The target is a putative Se/S carrier protein-like domain-containing protein from Bacillota.

Target sequence: MEHYFLFAFDSPHAAISAQRLLSGCGAVVMPTLRSITASCGMSLRLRDEAIEQAKAIMRASGISPALYRLYRVEQEGKETRCNLVEF

Starting nanobody, numbered sequentially along the chain: QVQLVESGGGLVQPGGSLRLSCAASGSTSNILLMGWYRQAPGEQRESVASMDDDGLAFYADSVKGRFTISRDNAKNTVALQMNSLKPEDTAVYYCHAIVLAGGKNNLYWGQGTQVTVSS

Here is the predicted structure of the unmutated complex.
């Protein structure tokens, strides 16, 4: 996998609610990457084919945009690069 | 597959109260979230309040402390108690729901109910 998408959170409640709301998008729980500044250690990984649906669900959820961010994560071997995605 | 019907809108003076209600019918076995959006003339639609099926609520900063969302999962209804209303709360209020059906998240909207806050 050359890249994936990752939601990171600043609230455990936001993370738990997002996990439930994105269950139909194939969201996978993973530890928040060390290179990402976030107060919650739980992140949600999405594949390319699901990201537009996941964005729509998050916008409709009412969860404060201040409580989460979306990253595009690129991996080459052991190196990881995270780019913020604005939506 | 899911129909949302709002009620309770109307005309009220500044400082007054209204209670909005929304009922969901149809394929309602797994409603993950119900909530309210509003849109004033010439403005973009904004989230007001929402509640998931565990009772966790989210509020816009502009309504915190004045509006209270509640949900009855047995009746598939959501309500919005709006207190201390201000002219800037004037908008069409839309009910919405996120429903998990057939392994997919489905998003539904009501037709809206007008709330007018004016002297």
């Amino acid at each position: 996998m050359e890249h994936y998408f990752l939601f990171a959170f600043d609230s455990p409640h936001a993370a738990i609610s997002a996990q439930r709301l994105l269950s139909g998008c194939g969201a996978v729980v993973m530890p928040t990457l060390r290179s990402i500044t976030a107060s919650c250690g739980m992140s949600l990984r999405l594949r390319d084919e699901a990201i537009e649906q996941a964005k729509a669900i998050m916008r409709a959820s009412g969860i404060s945009p201040a409580l989460y961010r979306l990253y595009r994560v690129e991996q080459e071997g052991k190196e990881t690069r995270c780019n913020l995605v604005e939506f | 597959q899911v129909q949302l019907v709002e009620s309770g809108g109307g005309l009220v003076q500044p400082g007054g109260s209204l209670r909005l209600s929304c009922a969901a019918s149809g394929s309602t076995s797994n409603i993950l979230l119900m909530g309210w959006y509003r849109q004033a003339p010439g403005e973009q639609r904004e989230s007001v309040a929402s509640m998931d099926d565990d009772g966790l609520a989210f509020y816009a900063d502009s309504v915190k402390g004045r509006f209270t969302i509640s949900r009855d999962n047995a009746k598939n209804t959501v309500a919005l108690q709006m207190n201390s209303l201000k002219p800037e709360d004037t908008a069409v209020y839309y009910c919405h729901a996120i429903v998990l059906a057939g392994g997919k998240n489905n998003l539904y909207w009501g037709q809206g109910t007008q709330v007018t806050v004016s002297s």

All structures and shifts in binding described here come from computation, not from measurement.

What does Leu56Ile + Phe58Val do to the nanobody's CDR2?

Prediction: Computed binding goes down sharply. In the parent sequence, Leu56 rests on the target's His13, while Phe58 covers its Ser17, Gly62 and Ile63. Valine may be too small to replace that ring, but the variant cannot be placed reliably on the target, and either change could be responsible.

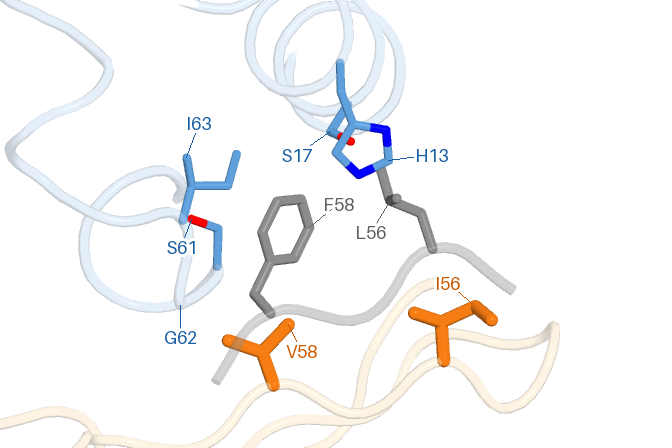
Leu56Ile + Phe58Val near target His13, Ser17 and Ile63, with old side chains in gray, new ones in orange and target residues in blue. In every panel, a dashed line is a polar contact in that particular model; the text goes by what most predictions agree on, which may be fewer bonds.

How does Leu33Val fare in CDR1?

Prediction: It scores far below the parent sequence. Leu33 lies against the target's Leu21 and Ser61, and with valine no dependable complex emerges. Valine is still hydrophobic, but it is shorter and branches closer to the backbone, so it probably fills this space poorly.

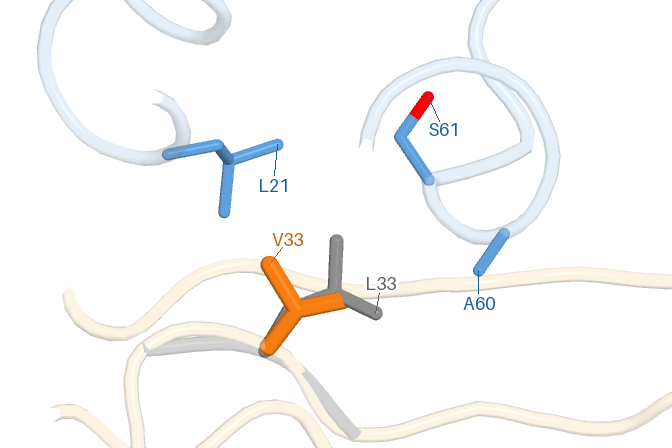
Leu33Val, overlaid on the earlier pose, beside target Leu21 and Ser61.

What happens with Asp53Glu + Leu107Arg?

Prediction: The pair is strongly deleterious in silico. The binder's Asp53 forms a salt bridge with target Arg20, and Leu107 in CDR3 sits on target Ala60. Glutamate keeps the charge but moves it outward, while arginine brings a charge to a nonpolar contact. Either might disturb the fit, and the variant's position is uncertain.

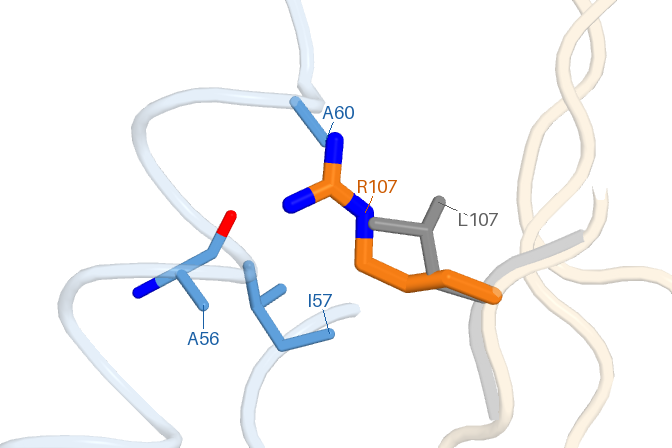
Leu107Arg, overlaid on the earlier pose, near target Ala56 and Ala60.

And if CDR2 carries Leu56Tyr + Phe58Gly?

Prediction: This is expected to be a much weaker binder. Glycine leaves no side chain to cover the target's Ser17, Gly62 and Ile63. A new ring at binder position 56, previously in contact with target His13, does not appear to compensate, and no convincing arrangement is found.

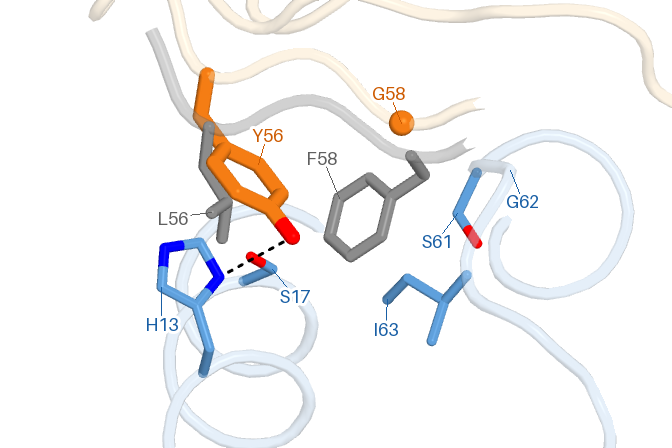
Leu56Tyr + Phe58Gly near target His13, Ser17, Gly62 and Ile63.

What comes of Phe58Tyr + Asn105Ser?

Prediction: Computed binding goes up, and this becomes the parent sequence. Tyr58 keeps the ring against target Gly62 and Ile63 and adds a hydroxyl, gaining a hydrogen bond to target Ser17. In CDR3, Ser105 retains asparagine's hydrogen bonds to the backbone of target Leu21 and Gly24, along with the bond from its own backbone to target Gln53. It gives up contact with target Ile57 but adds a main-chain hydrogen bond with Gly24. Both changes plausibly help, though their shares cannot be separated.

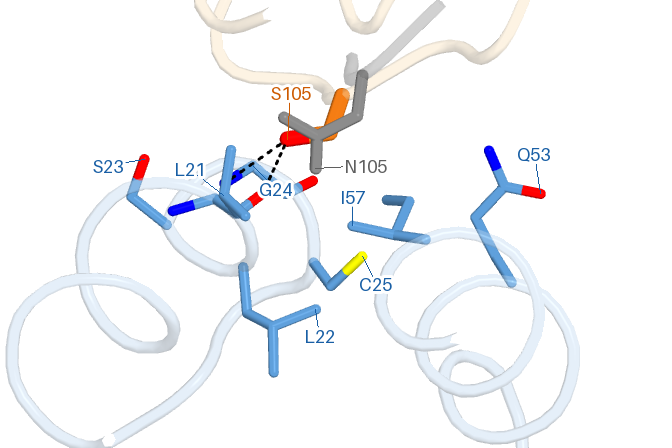
Asn105Ser beside target Leu21, Gly24, Gln53 and Ile57.

What is the effect of Asp52Leu in CDR2?

Prediction: The change is predicted to be beneficial and is carried forward. Asp52 made a salt bridge with target Arg20, whereas leucine packs against target Ser17, as Tyr58 now does too. The binder's Asp53 and Asp54 already pair with that arginine, so a third acid may be worth less than nonpolar packing. The gain comes despite the loss of Ser105's new main-chain bond and Ile98's contact with target Ile57.

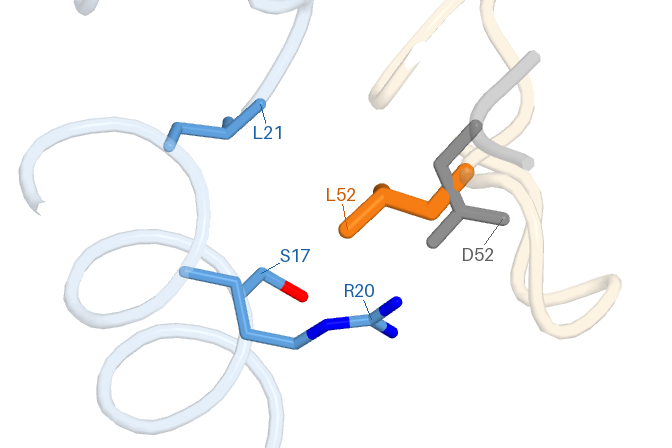
Asp52Leu next to target Ser17, Arg20 and Leu21.

How does CDR3 respond to Ile98Val + Lys104Arg?

Prediction: The pair is predicted to be neutral, so the parent sequence stays. Val98 touches target Ile57 as well as the Leu21 that isoleucine contacted, and Ser105 recovers its main-chain bond. Arg104, like lysine, only grazes target Gly24. The extra contacts bring no clear net benefit.

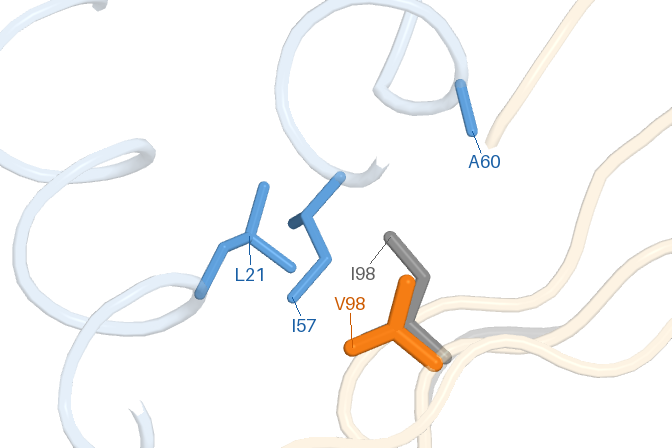
Ile98Val among target Leu21, Ile57 and Ala60.

What about Leu56Thr + Ile98Val?

Prediction: This variant outperforms the parent sequence in silico and replaces it. Val98 again reaches target Leu21 and Ile57, and Ser105 regains its main-chain bond. Leu52 picks up target Leu21, while Asp54 loses its salt bridge. Binder position 56 hardly meets the target as either residue, so a small polar side chain may suit it. The previous step hints that threonine matters, but neither change is tested alone.

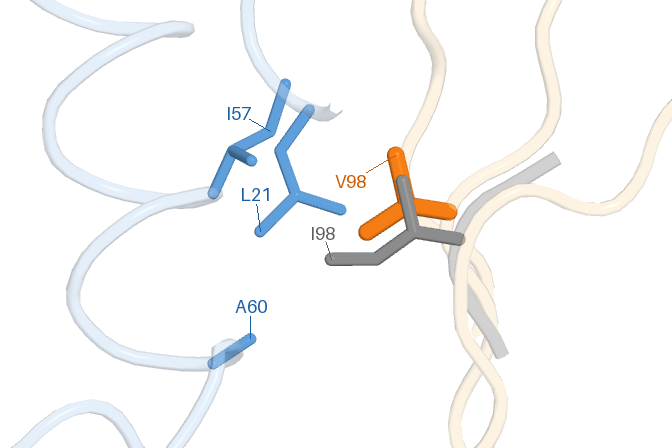
Ile98Val facing target Leu21 and Ile57.

Where does His96Trp + Leu100Gln lead?

Prediction: It scores far below the parent sequence. The binder's His96 both packs against target Ala60 and hydrogen-bonds to its backbone, while Leu100 just brushes target Ser23 and Gly24. Tryptophan may be too bulky for histidine's place, though the complex is too uncertain to show this or to clear glutamine of blame.

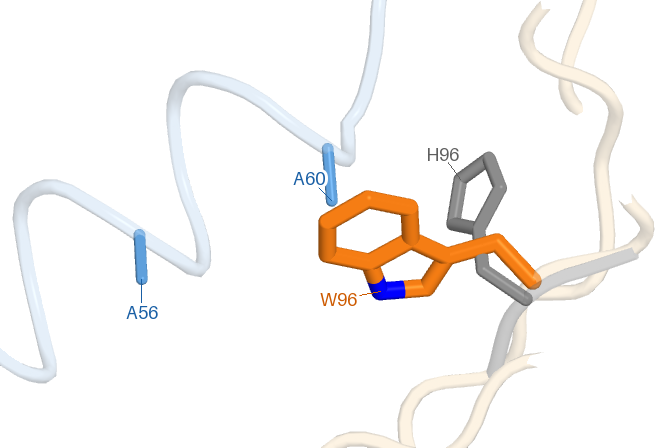
His96Trp near target Ala56 and Ala60.

What does Leu32Phe + Tyr58Leu bring?

Prediction: Computed binding falls steeply. Leu32 in CDR1 normally lies on target Arg20 and Leu21, where phenylalanine could cause crowding. Leucine at binder position 58 offers neither a flat ring nor a hydroxyl for target Ser17. With no trustworthy model of the complex, both explanations remain tentative.

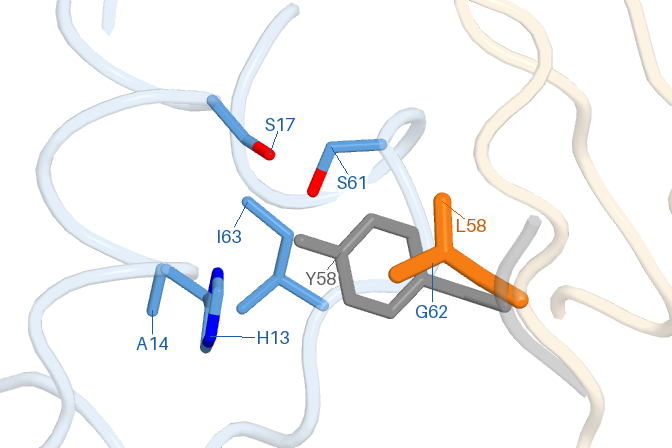
Tyr58Leu, overlaid on the earlier pose, near target Ser17, Gly62 and Ile63.

How does Tyr58Ser compare on its own?

Prediction: It is expected to be a far weaker binder. Serine touches target Gly62 and hydrogen-bonds to its backbone, but reaches neither Ser17 nor Ile63. The binder's Leu33 and Leu52 also lose their contacts with target Leu21 and Ser17, respectively. A hydroxyl alone seems insufficient without the ring that spans this patch.

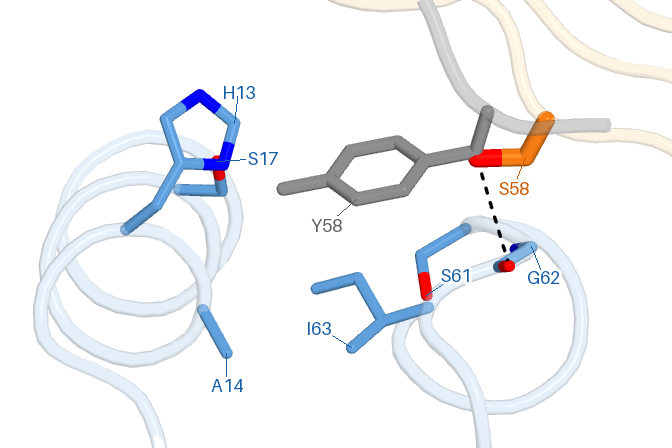
Tyr58Ser beside target Ser17, Gly62 and Ile63.

What follows from Leu33Asp + Leu100Phe?

Prediction: The variant underperforms badly in silico. Aspartate puts a charge where leucine met target Leu21 and Ser61, which is probably costly given how valine fared there. Phenylalanine also adds bulk near target Ser23 and Gly24, and no reliable placement is available to distinguish the two effects.

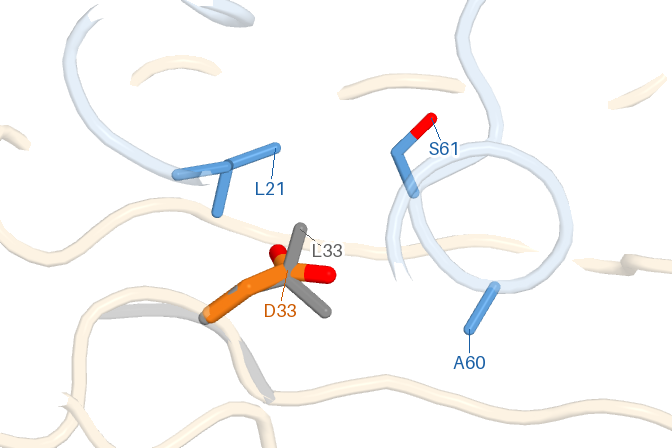
Leu33Asp, overlaid on the earlier pose, next to target Leu21 and Ser61.

What does Gly103Ser + Ser105Gly do in CDR3?

Prediction: Computed binding drops by a wide margin. Binder position 103 only skims target Gly24, before and after. Gly105 keeps the backbone bond to target Gln53 but loses all of serine's contacts with target Leu21 and Gly24. Losing that anchor is the likeliest cause, although moving a glycine could also alter the loop's preferred shape.

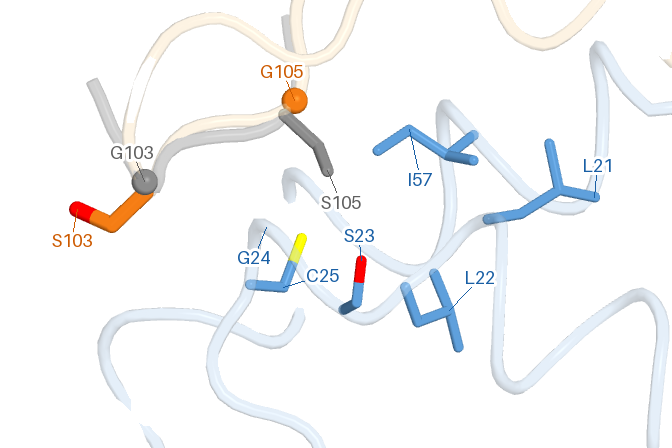
Gly103Ser + Ser105Gly around target Leu21, Ser23 and Gly24.

What is the result of Leu33Ile?

Prediction: The change is predicted to be strongly deleterious. Isoleucine still touches target Leu21 and Ser61, so its own contacts do not explain the drop. Elsewhere, Val98 loses target Leu21 and Tyr58 stops packing on target Ser17, although Asp54 regains its salt bridge. Isoleucine and valine both branch next to the backbone, which suggests that this site needs leucine's particular shape.

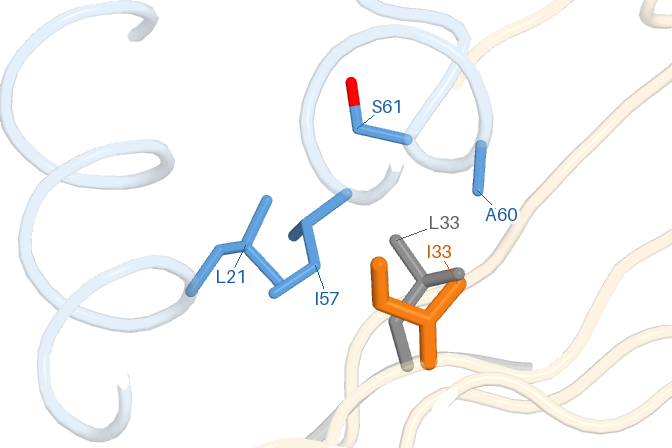
Leu33Ile against target Leu21 and Ser61.

How does Leu32Ile + Leu107Glu turn out?

Prediction: It scores well below the parent sequence. The binder's Leu107 covers target Ala56 and Ala60, whose methyl groups offer nothing to balance glutamate's charge. Isoleucine meanwhile reshapes the side chain that met target Arg20 and Leu21. The variant finds no credible fit, and either change may contribute.

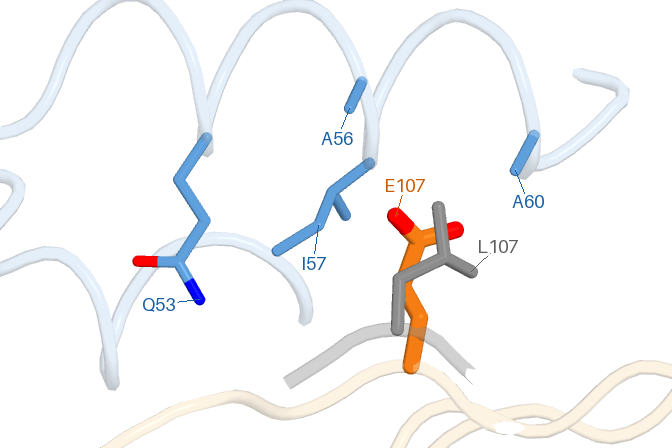
Leu107Glu near target Ala56, Ile57 and Ala60.

What happens when the binder takes Asp53Gln + Ser105Gln?

Prediction: A much weaker binder is expected. Glutamine at binder position 53 cannot form a salt bridge with target Arg20. At 105, it may be too long for the backbone bonds that serine and asparagine make with target Leu21 and Gly24. The modelled complex is too doubtful to confirm either idea.

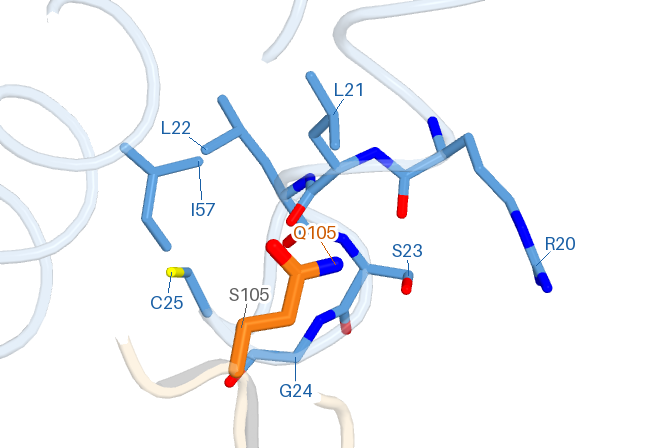
Ser105Gln, overlaid on the earlier pose, near target Leu21 and Gly24.

And with Asp53Ser + Ser105Thr?

Prediction: Computed binding goes down. The binder's Ser53 makes no lasting contact, though Asp54 takes up a salt bridge with target Arg20. Thr105 keeps the backbone bond to target Gln53 and touches Ile57, but loses the hydrogen bonds to Leu21 and Gly24. Its extra methyl may misalign the hydroxyl, and both sets of lost contacts could matter.

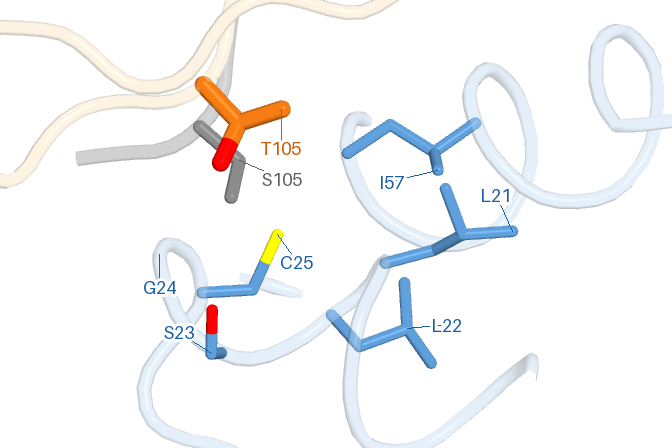
Ser105Thr beside target Leu21, Gly24 and Ile57.

What difference does Leu100Ile make in CDR3?

Prediction: It underperforms the parent sequence in silico. Both side chains make only glancing contact with target Ser23 and Gly24, so the direct contacts offer no explanation. Leu52 loses target Ser17 and Val98 loses target Ile57, while Asp54 regains its salt bridge, perhaps reflecting a small shift in how the nanobody sits.

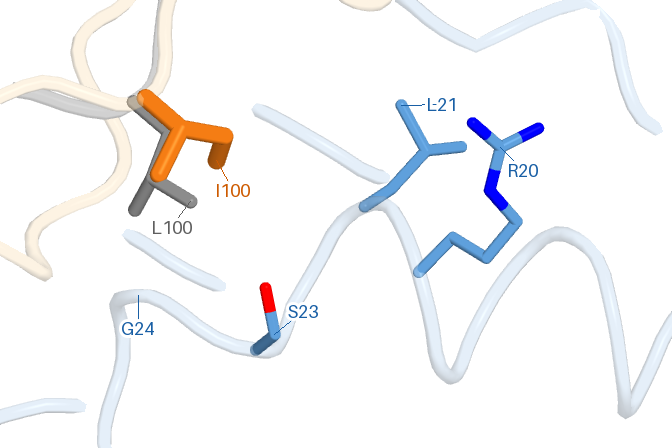
Leu100Ile near target Ser23 and Gly24.

How does Asp53Ser + Leu107Gly perform?

Prediction: The pair is predicted to be highly deleterious. It removes both the charge that pairs with target Arg20 and the side chain that covers target Ala56 and Ala60, and no dependable complex remains. Asp53Ser did less harm alongside Ser105Thr, hinting that Leu107 matters, though the comparison is indirect.

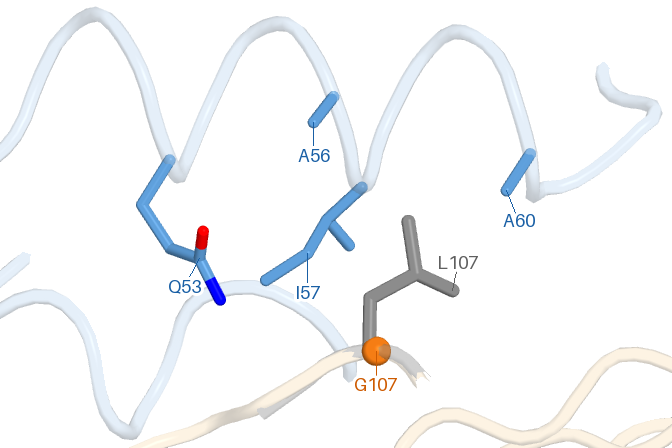
Leu107Gly, overlaid on the earlier pose, near target Ala56 and Ala60.

The best design combines Asp52Leu + Leu56Thr + Phe58Tyr + Ile98Val + Asn105Ser. It scores far above the starting nanobody in silico, with a confidently modelled interface.

Final sequence: QVQLVESGGGLVQPGGSLRLSCAASGSTSNILLMGWYRQAPGEQRESVASMLDDGTAYYADSVKGRFTISRDNAKNTVALQMNSLKPEDTAVYYCHAVVLAGGKSNLYWGQGTQVTVSS

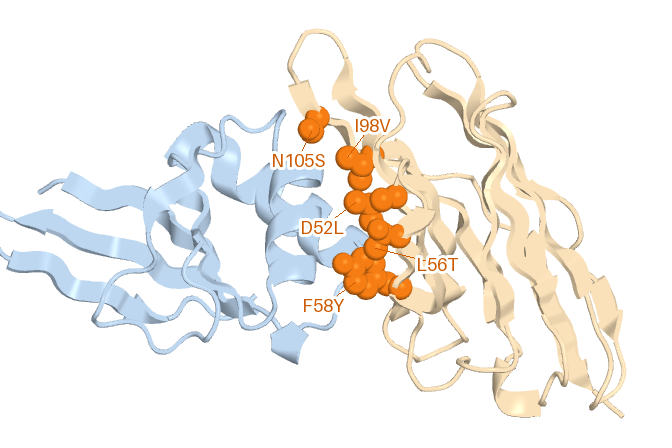
The final complex, with the target in pale blue, the binder in pale orange and side chains that differ from the start as orange spheres.

The predictions favor a close-fitting nonpolar cluster around target Leu21, supplied by the binder's Leu32, Leu33, Leu52 and Val98, with Leu107 covering target Ala56 and Ala60. They also favor an aromatic ring at binder position 58, with tyrosine spanning target Ser17, Gly62 and Ile63. Target Arg20 is served by the binder's Asp53, while position 52 does better with leucine than with another acid.

The preferred polar contacts largely reach the target's backbone. Ser105 bonds to target Leu21 and Gly24, His96 to Ala60, and the untested Tyr37 and Ser50 to Arg59 and Ser61, respectively.

The clearest things to avoid, each tested alone, are valine or isoleucine at binder position 33, serine at 58 and isoleucine at 100. Paired changes also argue, less firmly, against replacing Leu32 or Asp53, enlarging His96, putting glycine, threonine or glutamine at 105, and putting a charge or glycine at 107.